# Reading the ZapA surface, one swap at a time

The surface covered here is broad and mostly oily: helices of the target lined with leucine, isoleucine, valine and phenylalanine, with lysines, glutamates and an arginine around the edges. It belongs to ZapA, a bacterial cell division protein that helps organize the FtsZ ring. The binder is an 85-residue minibinder.

Everything below is computed: the structures are models of the two chains together, and the binding outcomes are predictions drawn from them, not measurements.

Target, ZapA: MKVLDFSILDRKYQISCPDSEEEILKACVALVDSRMKTLKSQGKLHSTEKIAIMVALTLAKDFLMVGGANKQDNLEKISEISTKIEKALAPQDDLF

Binder, starting design: SSSSSSLSLEVLKPAAQLLIALAKDNDIDAQKFAEKIRKIFEIVEEFENFEEKSDEEKEEIYEKFMEILDFDEDDKEVLREALEQ

This is the structural model for those sequences.
Amino acid sequence: MKVLDFSILDRKYQISCPDSEEEILKACVALVDSRMKTLKSQGKLHSTEKIAIMVALTLAKDFLMVGGANKQDNLEKISEISTKIEKALAPQDDLF
Amino acid sequence: SSSSSSLSLEVLKPAAQLLIALAKDNDIDAQKFAEKIRKIFEIVEEFENFEEKSDEEKEEIYEKFMEILDFDEDDKEVLREALEQ
Repeated sequence: MKVLDFSILDRKYQISCPDSEEEILKACVALVDSRMKTLKSQGKLHSTEKIAIMVALTLAKDFLMVGGANKQDNLEKISEISTKIEKALAPQDDLF
Repeated sequence: SSSSSSLSLEVLKPAAQLLIALAKDNDIDAQKFAEKIRKIFEIVEEFENFEEKSDEEKEEIYEKFMEILDFDEDDKEVLREALEQ
């Protein structure tokens, strides 16, 4: 397990992750921050919640569209992630 | 077997977890926020061939997302641009 320090919209956060997932998480942070900054700069969304939700939407859409011939597999993976988010709704451990 | 074809898929899960962690630090109700993400992921397939859908089908999809996202009419243009790209 490794603790990563990062910034999104110039606010600092810490997330623990398995060592094997460090580079993926760093890429994810950069992607999420870039998309959130772009949406914020357009001036059409005024809450961090709405901006963050739109980032989640656009990532899911891109994930589905990348699939091509693998769309069924992509839909199954998205459904699996949806189920794991349900775990985050329970009062328990960190998401990682 | 092969592990190379799924690398882009590995970003979506940690991105969702990151956004939920961000919600916790911003005084957003993390349970409701995570539920919104979950619902978005469950209906994301409606983006498929979106431009080929009837006007009525498109409007129903917009309304589903507007309700999930808790967006108002000013926000709808942002949603439309995201779905039509």

In the starting model, the binder's helix 1 and helix 2 cover most of the oily surface, including the target's F63, I81 and I53. Its loops and helix 4 reach charged residues such as the target's K44 and K50. Each candidate changes the working design, which is updated only when a candidate ranks better.

## Where helices 1 and 2 meet the oily surface

Q: What happens with Q17R, I28V and F41L together? In the starting design, Q17 touches the target's F96, I28 touches E49, and F41 lies against A60, I78, I81 and I85.

A: This candidate ranks worse, so the starting design stays. R17 makes only marginal contact with the target's I15 and S16, V28 keeps E49, and L41 loses A60 and I85. The smaller side chain at 41 may fill the site less well, but the three swaps are not separated.

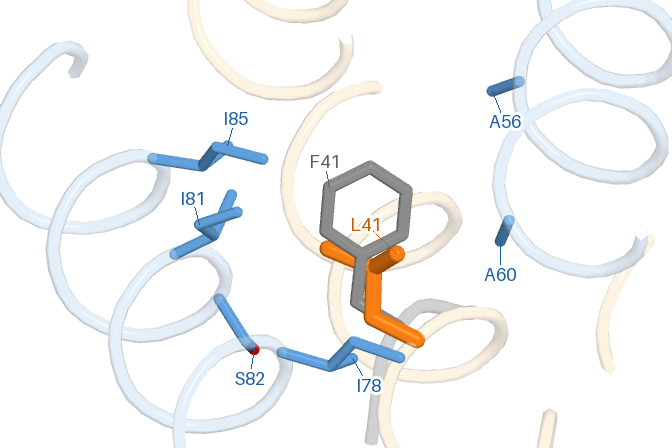
F41L, with the old side chain in gray, the new one in orange and the target's A56, A60, I78, I81, S82 and I85 in blue. Each close-up shows one of several predicted models, with close polar atoms joined by dashes; the text counts only contacts that most of the models share.

Q: How does L12M do? L12 sits in helix 1 against the target's L59, A60, F63 and I81.

A: Predicted affinity increases, and M12 joins the working design. It keeps L59, F63 and I81 while giving up A60. Nearby, the binder's K13 now forms a salt bridge with the target's E80. Methionine is flexible and nonpolar, which plausibly suits this oily patch.

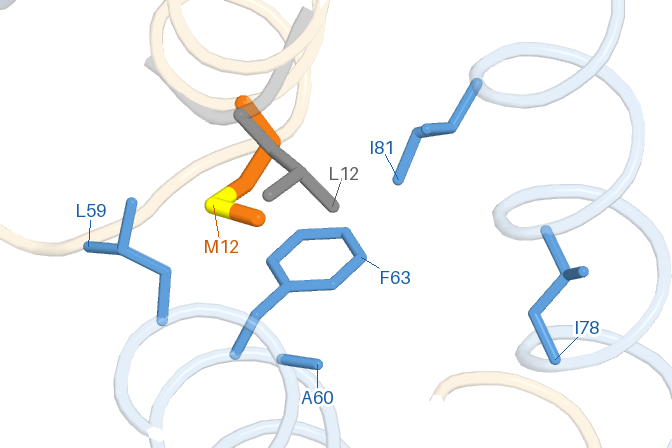
L12M beside the target's L59, A60, F63, I78 and I81.

Q: Does shortening an acid matter in E42D? In the working design, E42, on helix 2, has no steady contact with the target.

A: The swap is predicted to be deleterious and is dropped. D42 only grazes the target's S82, so its own contacts explain little. The salt bridge between the binder's K13 and the target's E80 also disappears, which may contribute.

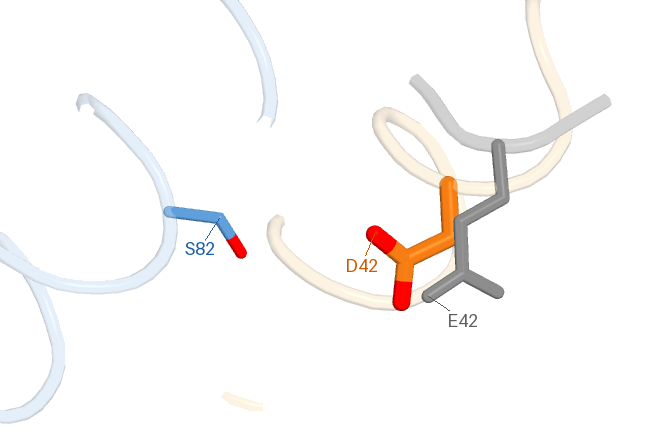
E42D near the target's S82.

## The middle of helix 1

Q: Can a larger ring replace leucine in L18F? L18 touches the target's F6, L25, C28 and V29.

A: Predicted affinity is lower, and L18 stays. F18 contacts the target's I8 and I15 instead, losing all four earlier partners. Both side chains are nonpolar, so the likelier problem is size: the bulkier ring may not fit where leucine did.

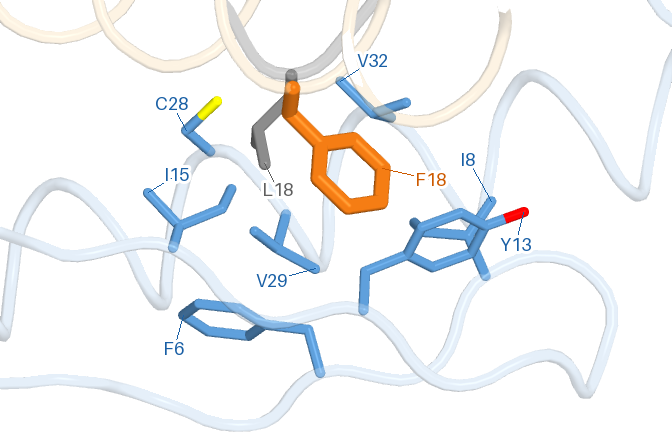
L18F among the target's F6, I8, Y13, I15, C28, V29 and V32.

Q: What of L9Y, L22E and I40F in one candidate? L9 touches the target's F63, K77, E80 and I81; L22 touches I8, Y13 and M36; I40 touches I53 and L57.

A: It ranks far worse, and none of the three is kept. The model no longer places these residues reliably, so there are no new contacts to interpret. A charged E22 facing oily residues is one plausible culprit, but the blame cannot be divided.

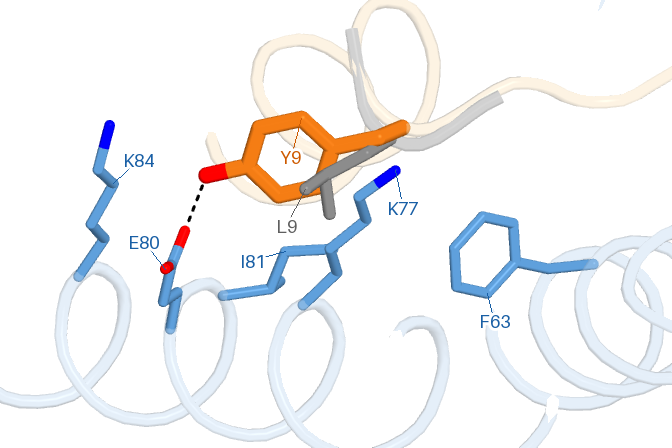
L9Y near the target's F63, K77, E80, I81 and K84.

## Polar edges and small residues

Q: How do K24L, K36I and L69Y fare together? K24's side chain hydrogen-bonds to the backbone of the target's A88, K36 forms a salt bridge with E49 and touches I53, and L69 touches I53.

A: This candidate ranks worse and is set aside. L24 has only a faint contact with the target's L89, and I36 keeps I53 but not the salt bridge. Y69 gains a hydrogen bond to E49 and touches K50. Losing both lysines' polar contacts may outweigh that gain, though the swaps came as a group.

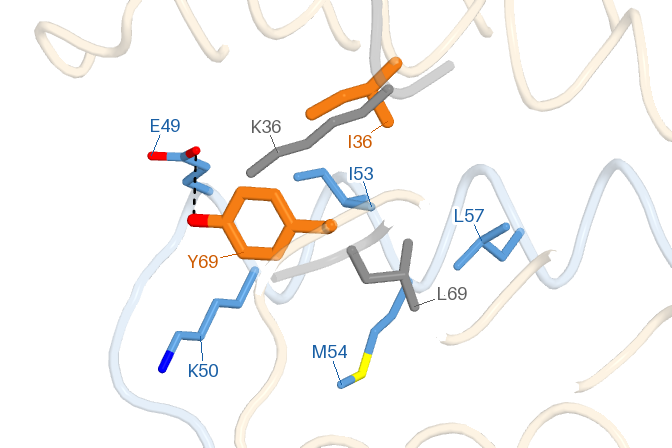
L69Y and K36I around the target's E49, K50, I53, M54 and L57.

Q: Is there room for bulk in A15R and E48F? A15 lies lightly against the target's C28, V32 and L59, while E48, in a loop, has no steady contact.

A: Predicted affinity decreases sharply, and both swaps are dropped. R15 touches the target's C28 and L59, and F48 reaches G68 and K71. A large, charged arginine among nonpolar residues is a plausible cause, but E48F has not been ruled out.

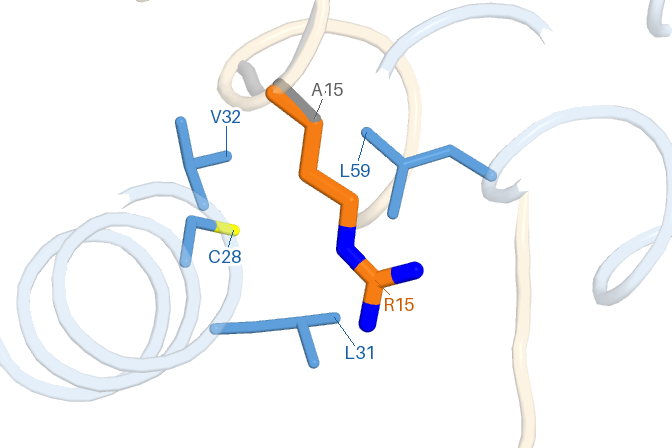
A15R by the target's C28, L31, V32 and L59.

## Helix 1 again, with its neighbors

Q: Do slimmer side chains work in L9I, L18S and L83V? L9 touches the target's F63, K77, E80 and I81; L18 touches F6, L25, C28 and V29; L83, on helix 4, touches L57.

A: The combination is predicted to be deleterious, and the leucines remain. I9 keeps all but E80. S18 is left with slight contacts to the target's I8, I15, V29 and V32, and V83 with a slight one to K61. Small, polar serine probably covers the oily surface poorly, but no single swap can be blamed.

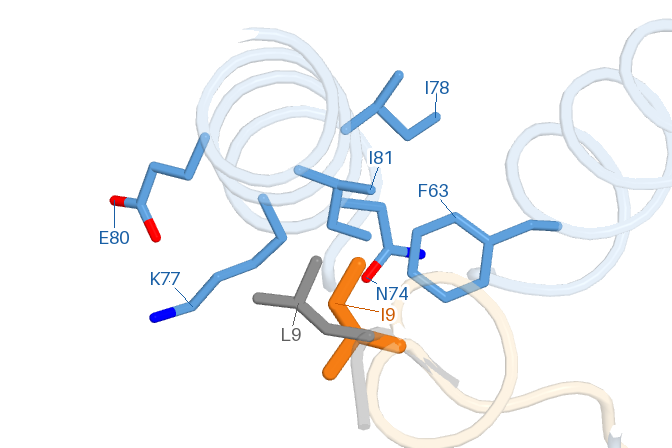
L9I near the target's F63, N74, K77, I78, E80 and I81.

Q: Does adding charge help in N26D, paired with F47L? N26, in the loop after helix 1, touches the target's T48, and F47 touches K61.

A: The pair ranks worse, leaving the working design unchanged. Yet D26 forms a salt bridge with the target's R11 and a hydrogen bond to T48, and L47 still touches K61. These local contacts do not explain the result.

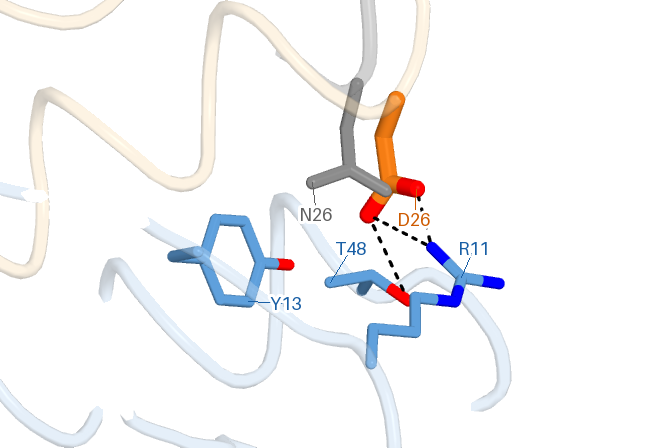
N26D with the target's R11, Y13 and T48.

Q: What do L9N and V44Y do? L9 still touches the target's F63, K77, E80 and I81, and V44, on helix 2, touches K61 and L64.

A: Predicted affinity is lower, and neither swap is kept. N9 holds on to F63 alone, while Y44 keeps both of its partners and adds the target's L57. Polar asparagine is probably a poor match for the oily part of the site, though V44Y was not tested separately.

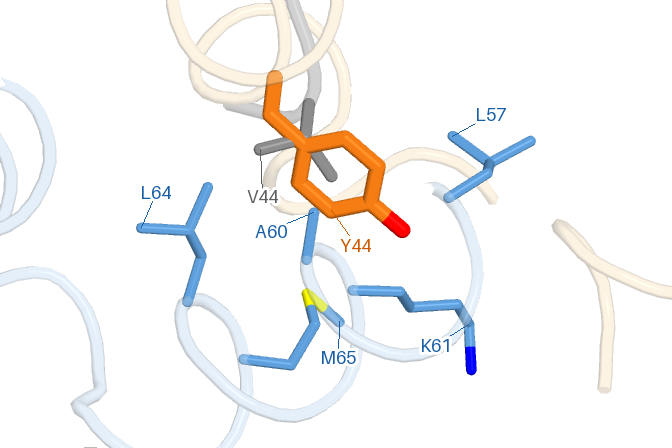
V44Y near the target's L57, A60, K61, L64 and M65.

Q: Can the oily side chains be reshaped with L19M and L22I? L19 touches the target's A52 and A56, and L22 touches I8, Y13 and M36.

A: The pair is predicted to be beneficial, and both swaps enter the working design beside M12. M19 touches the target's V32, A52 and V55, while I22 keeps I8 and M36. Methionine's flexibility may help it cover more nonpolar surface, but the credit belongs to the pair.

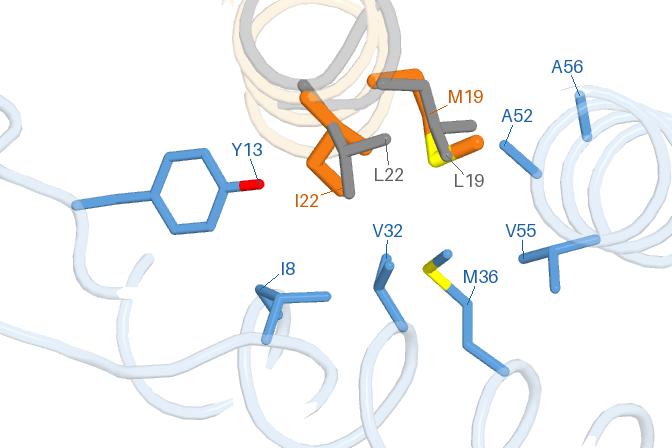
L22I and L19M among the target's I8, Y13, V32, M36, A52, V55 and A56.

## The approach to helix 1 and its first turns

Q: Is a full leucine needed at position 7, or will L7V do? L7, in the loop before helix 1, touches the target's L59, D62 and F63.

A: The swap is predicted to be neutral, so L7 stays for now. V7 keeps D62 and F63 and loses L59. Valine is smaller but still nonpolar, which may be enough here.

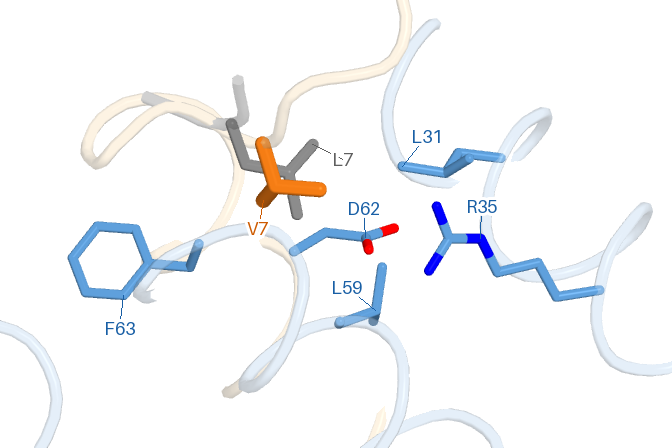
L7V near the target's L31, R35, L59, D62 and F63.

Q: What about P14L, I20V and I28V? P14 touches the target's C28, I20 touches A88 and L89, and I28 touches E49.

A: This candidate ranks worse and goes no further. L14 adds the target's I24 and L25 to C28, while V20 and V28 keep their old partners. Contacts at the swapped positions therefore give no clear reason for the drop.

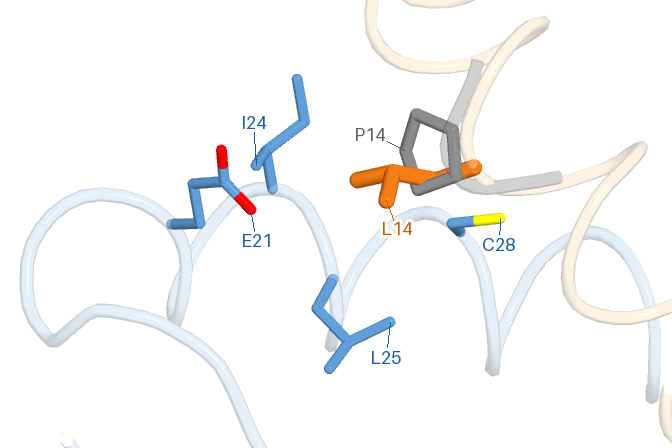
P14L beside the target's E21, I24, L25 and C28.

## Charged rims and helix ends

Q: How do Q17R and D75E combine? Q17 now hydrogen-bonds to the target's K84. D75, on helix 4, touches L45 and forms a salt bridge with K50.

A: Predicted affinity decreases, and the pair is rejected. R17 touches the target's I15 and its side chain hydrogen-bonds to the backbone of S16, but it loses K84. E75 keeps the K50 salt bridge and gains contact with H46. Arginine's positive charge may suit the area near K84 poorly; this pair alone cannot confirm it.

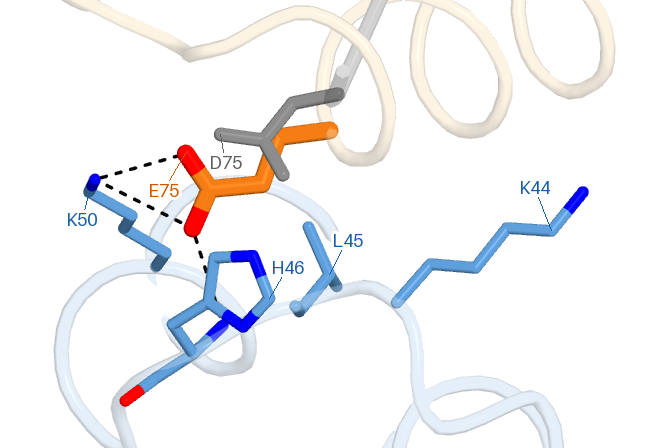
D75E around the target's K44, L45, H46 and K50.

Q: What if S4G, L7V and D25G go in together? S4 has no steady contact, and L7 touches the target's L59, D62 and F63. D25 forms a salt bridge with R11, a hydrogen bond to Y13 and a backbone hydrogen bond to R11.

A: The candidate ranks better, and all three swaps are carried forward. V7 again keeps D62 and F63, and G25 retains only the backbone hydrogen bond to R11. The contacts do not explain a gain that comes with fewer polar partners. Since L7V alone looked neutral, the benefit may lie in the other swaps or the combination.

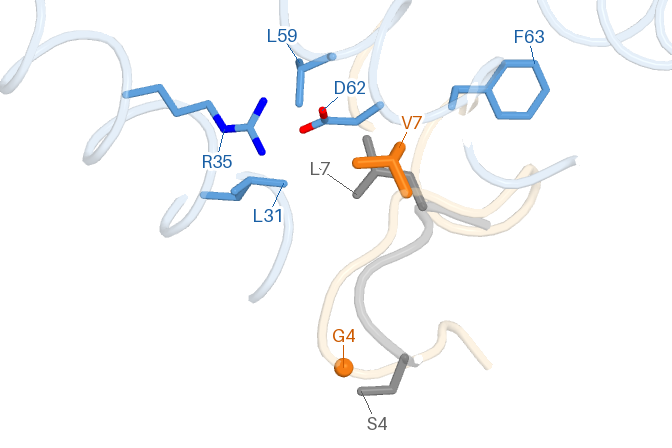
L7V and S4G, with the target's L31, R35, L59, D62 and F63.

Q: How much side chain does position 9 need, judging by L9A? L9 touches the target's F63, K77 and I81.

A: Predicted affinity is far lower, and L9 stays. A9 still touches F63 and K77 but loses I81, and the binder's K13 loses its salt bridge with the target's E80. Because this swap was made alone, the large drop belongs to it; alanine is probably too small to cover the patch.

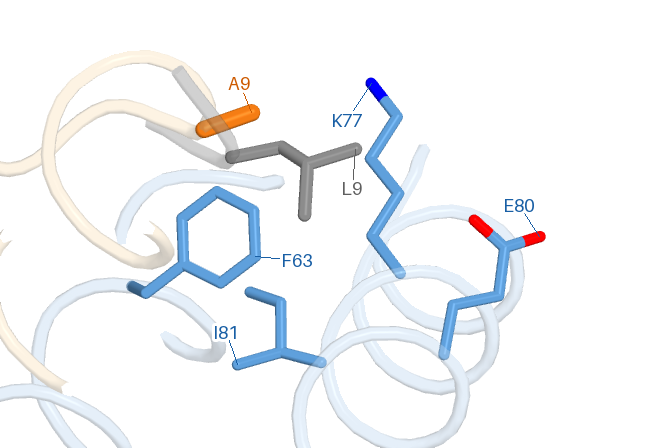
L9A near the target's F63, K77, E80 and I81.

Q: What does D75E do by itself? D75 touches the target's L45 and pairs with K50.

A: It is predicted to be neutral, and D75 is retained. E75 keeps the salt bridge and adds contact with the target's H46, including a side-chain hydrogen bond to its backbone. Both acids carry the charge that pairs with K50. This shifts suspicion for the earlier pair toward Q17R, though the working design has changed since.

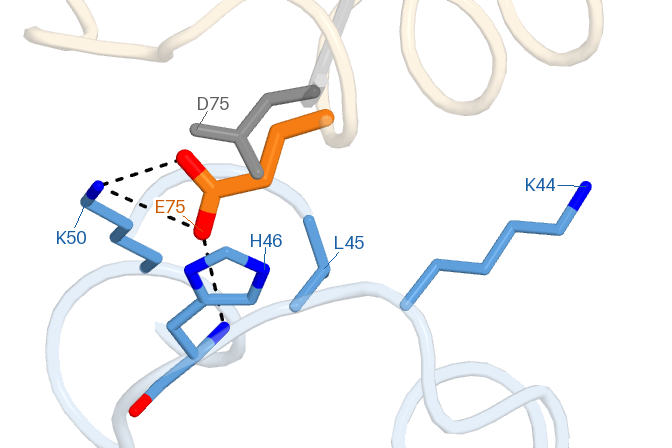
D75E by the target's K44, L45, H46 and K50.

Q: Do N26E, R38Q and A82L improve the rim? N26 hydrogen-bonds to the target's R11 and Y13, R38 forms a salt bridge with E86 and a hydrogen bond to S82, and A82 lightly touches M54, T58 and K61.

A: The trio ranks worse and is not adopted. E26 gains a salt bridge with R11, and L82 touches the target's L39, M54 and T58. Q38, however, touches only I85. Losing the charge pairing with E86 may cost more than the other swaps add, but they were not tested apart.

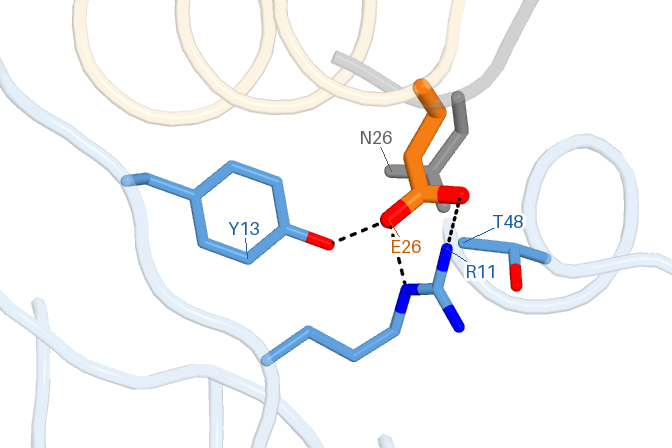
N26E with the target's R11, Y13 and T48.

## The best design and what this surface wants

The best design carries S4G, L7V, L12M, L19M, L22I and D25G, and is predicted to bind far better than the start.

Binder, best design: SSSGSSVSLEVMKPAAQLMIAIAKGNDIDAQKFAEKIRKIFEIVEEFENFEEKSDEEKEEIYEKFMEILDFDEDDKEVLREALEQ

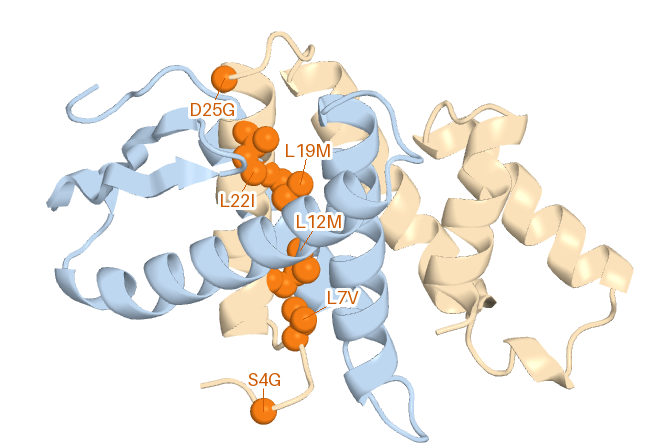
The whole final complex, target pale blue and binder pale orange, with side chains that differ from the start as orange spheres.

The predictions favor a nonpolar helix 1. Position 9 wants leucine: alanine alone is far worse, and candidates carrying isoleucine, asparagine or tyrosine there also rank lower. Position 18 favors leucine over phenylalanine, and serine fares poorly within a group. Methionine suits position 12; M19 and I22 are favored as a pair. Valine is enough at position 7.

Around the rim, the predictions favor charges that match the target's. K13 pairs with E80, K36 with E49, R38 with E86, and D75 with K50, where glutamate serves equally well. A new salt bridge is no guarantee: both acids tried at position 26 pair with R11, yet their candidates rank worse. E42 is best left alone, although its contacts do not show why.

What to avoid is polar or undersized side chains against the oily center and, more tentatively, arginine at positions 15 and 17, where it was only ever tried alongside other swaps.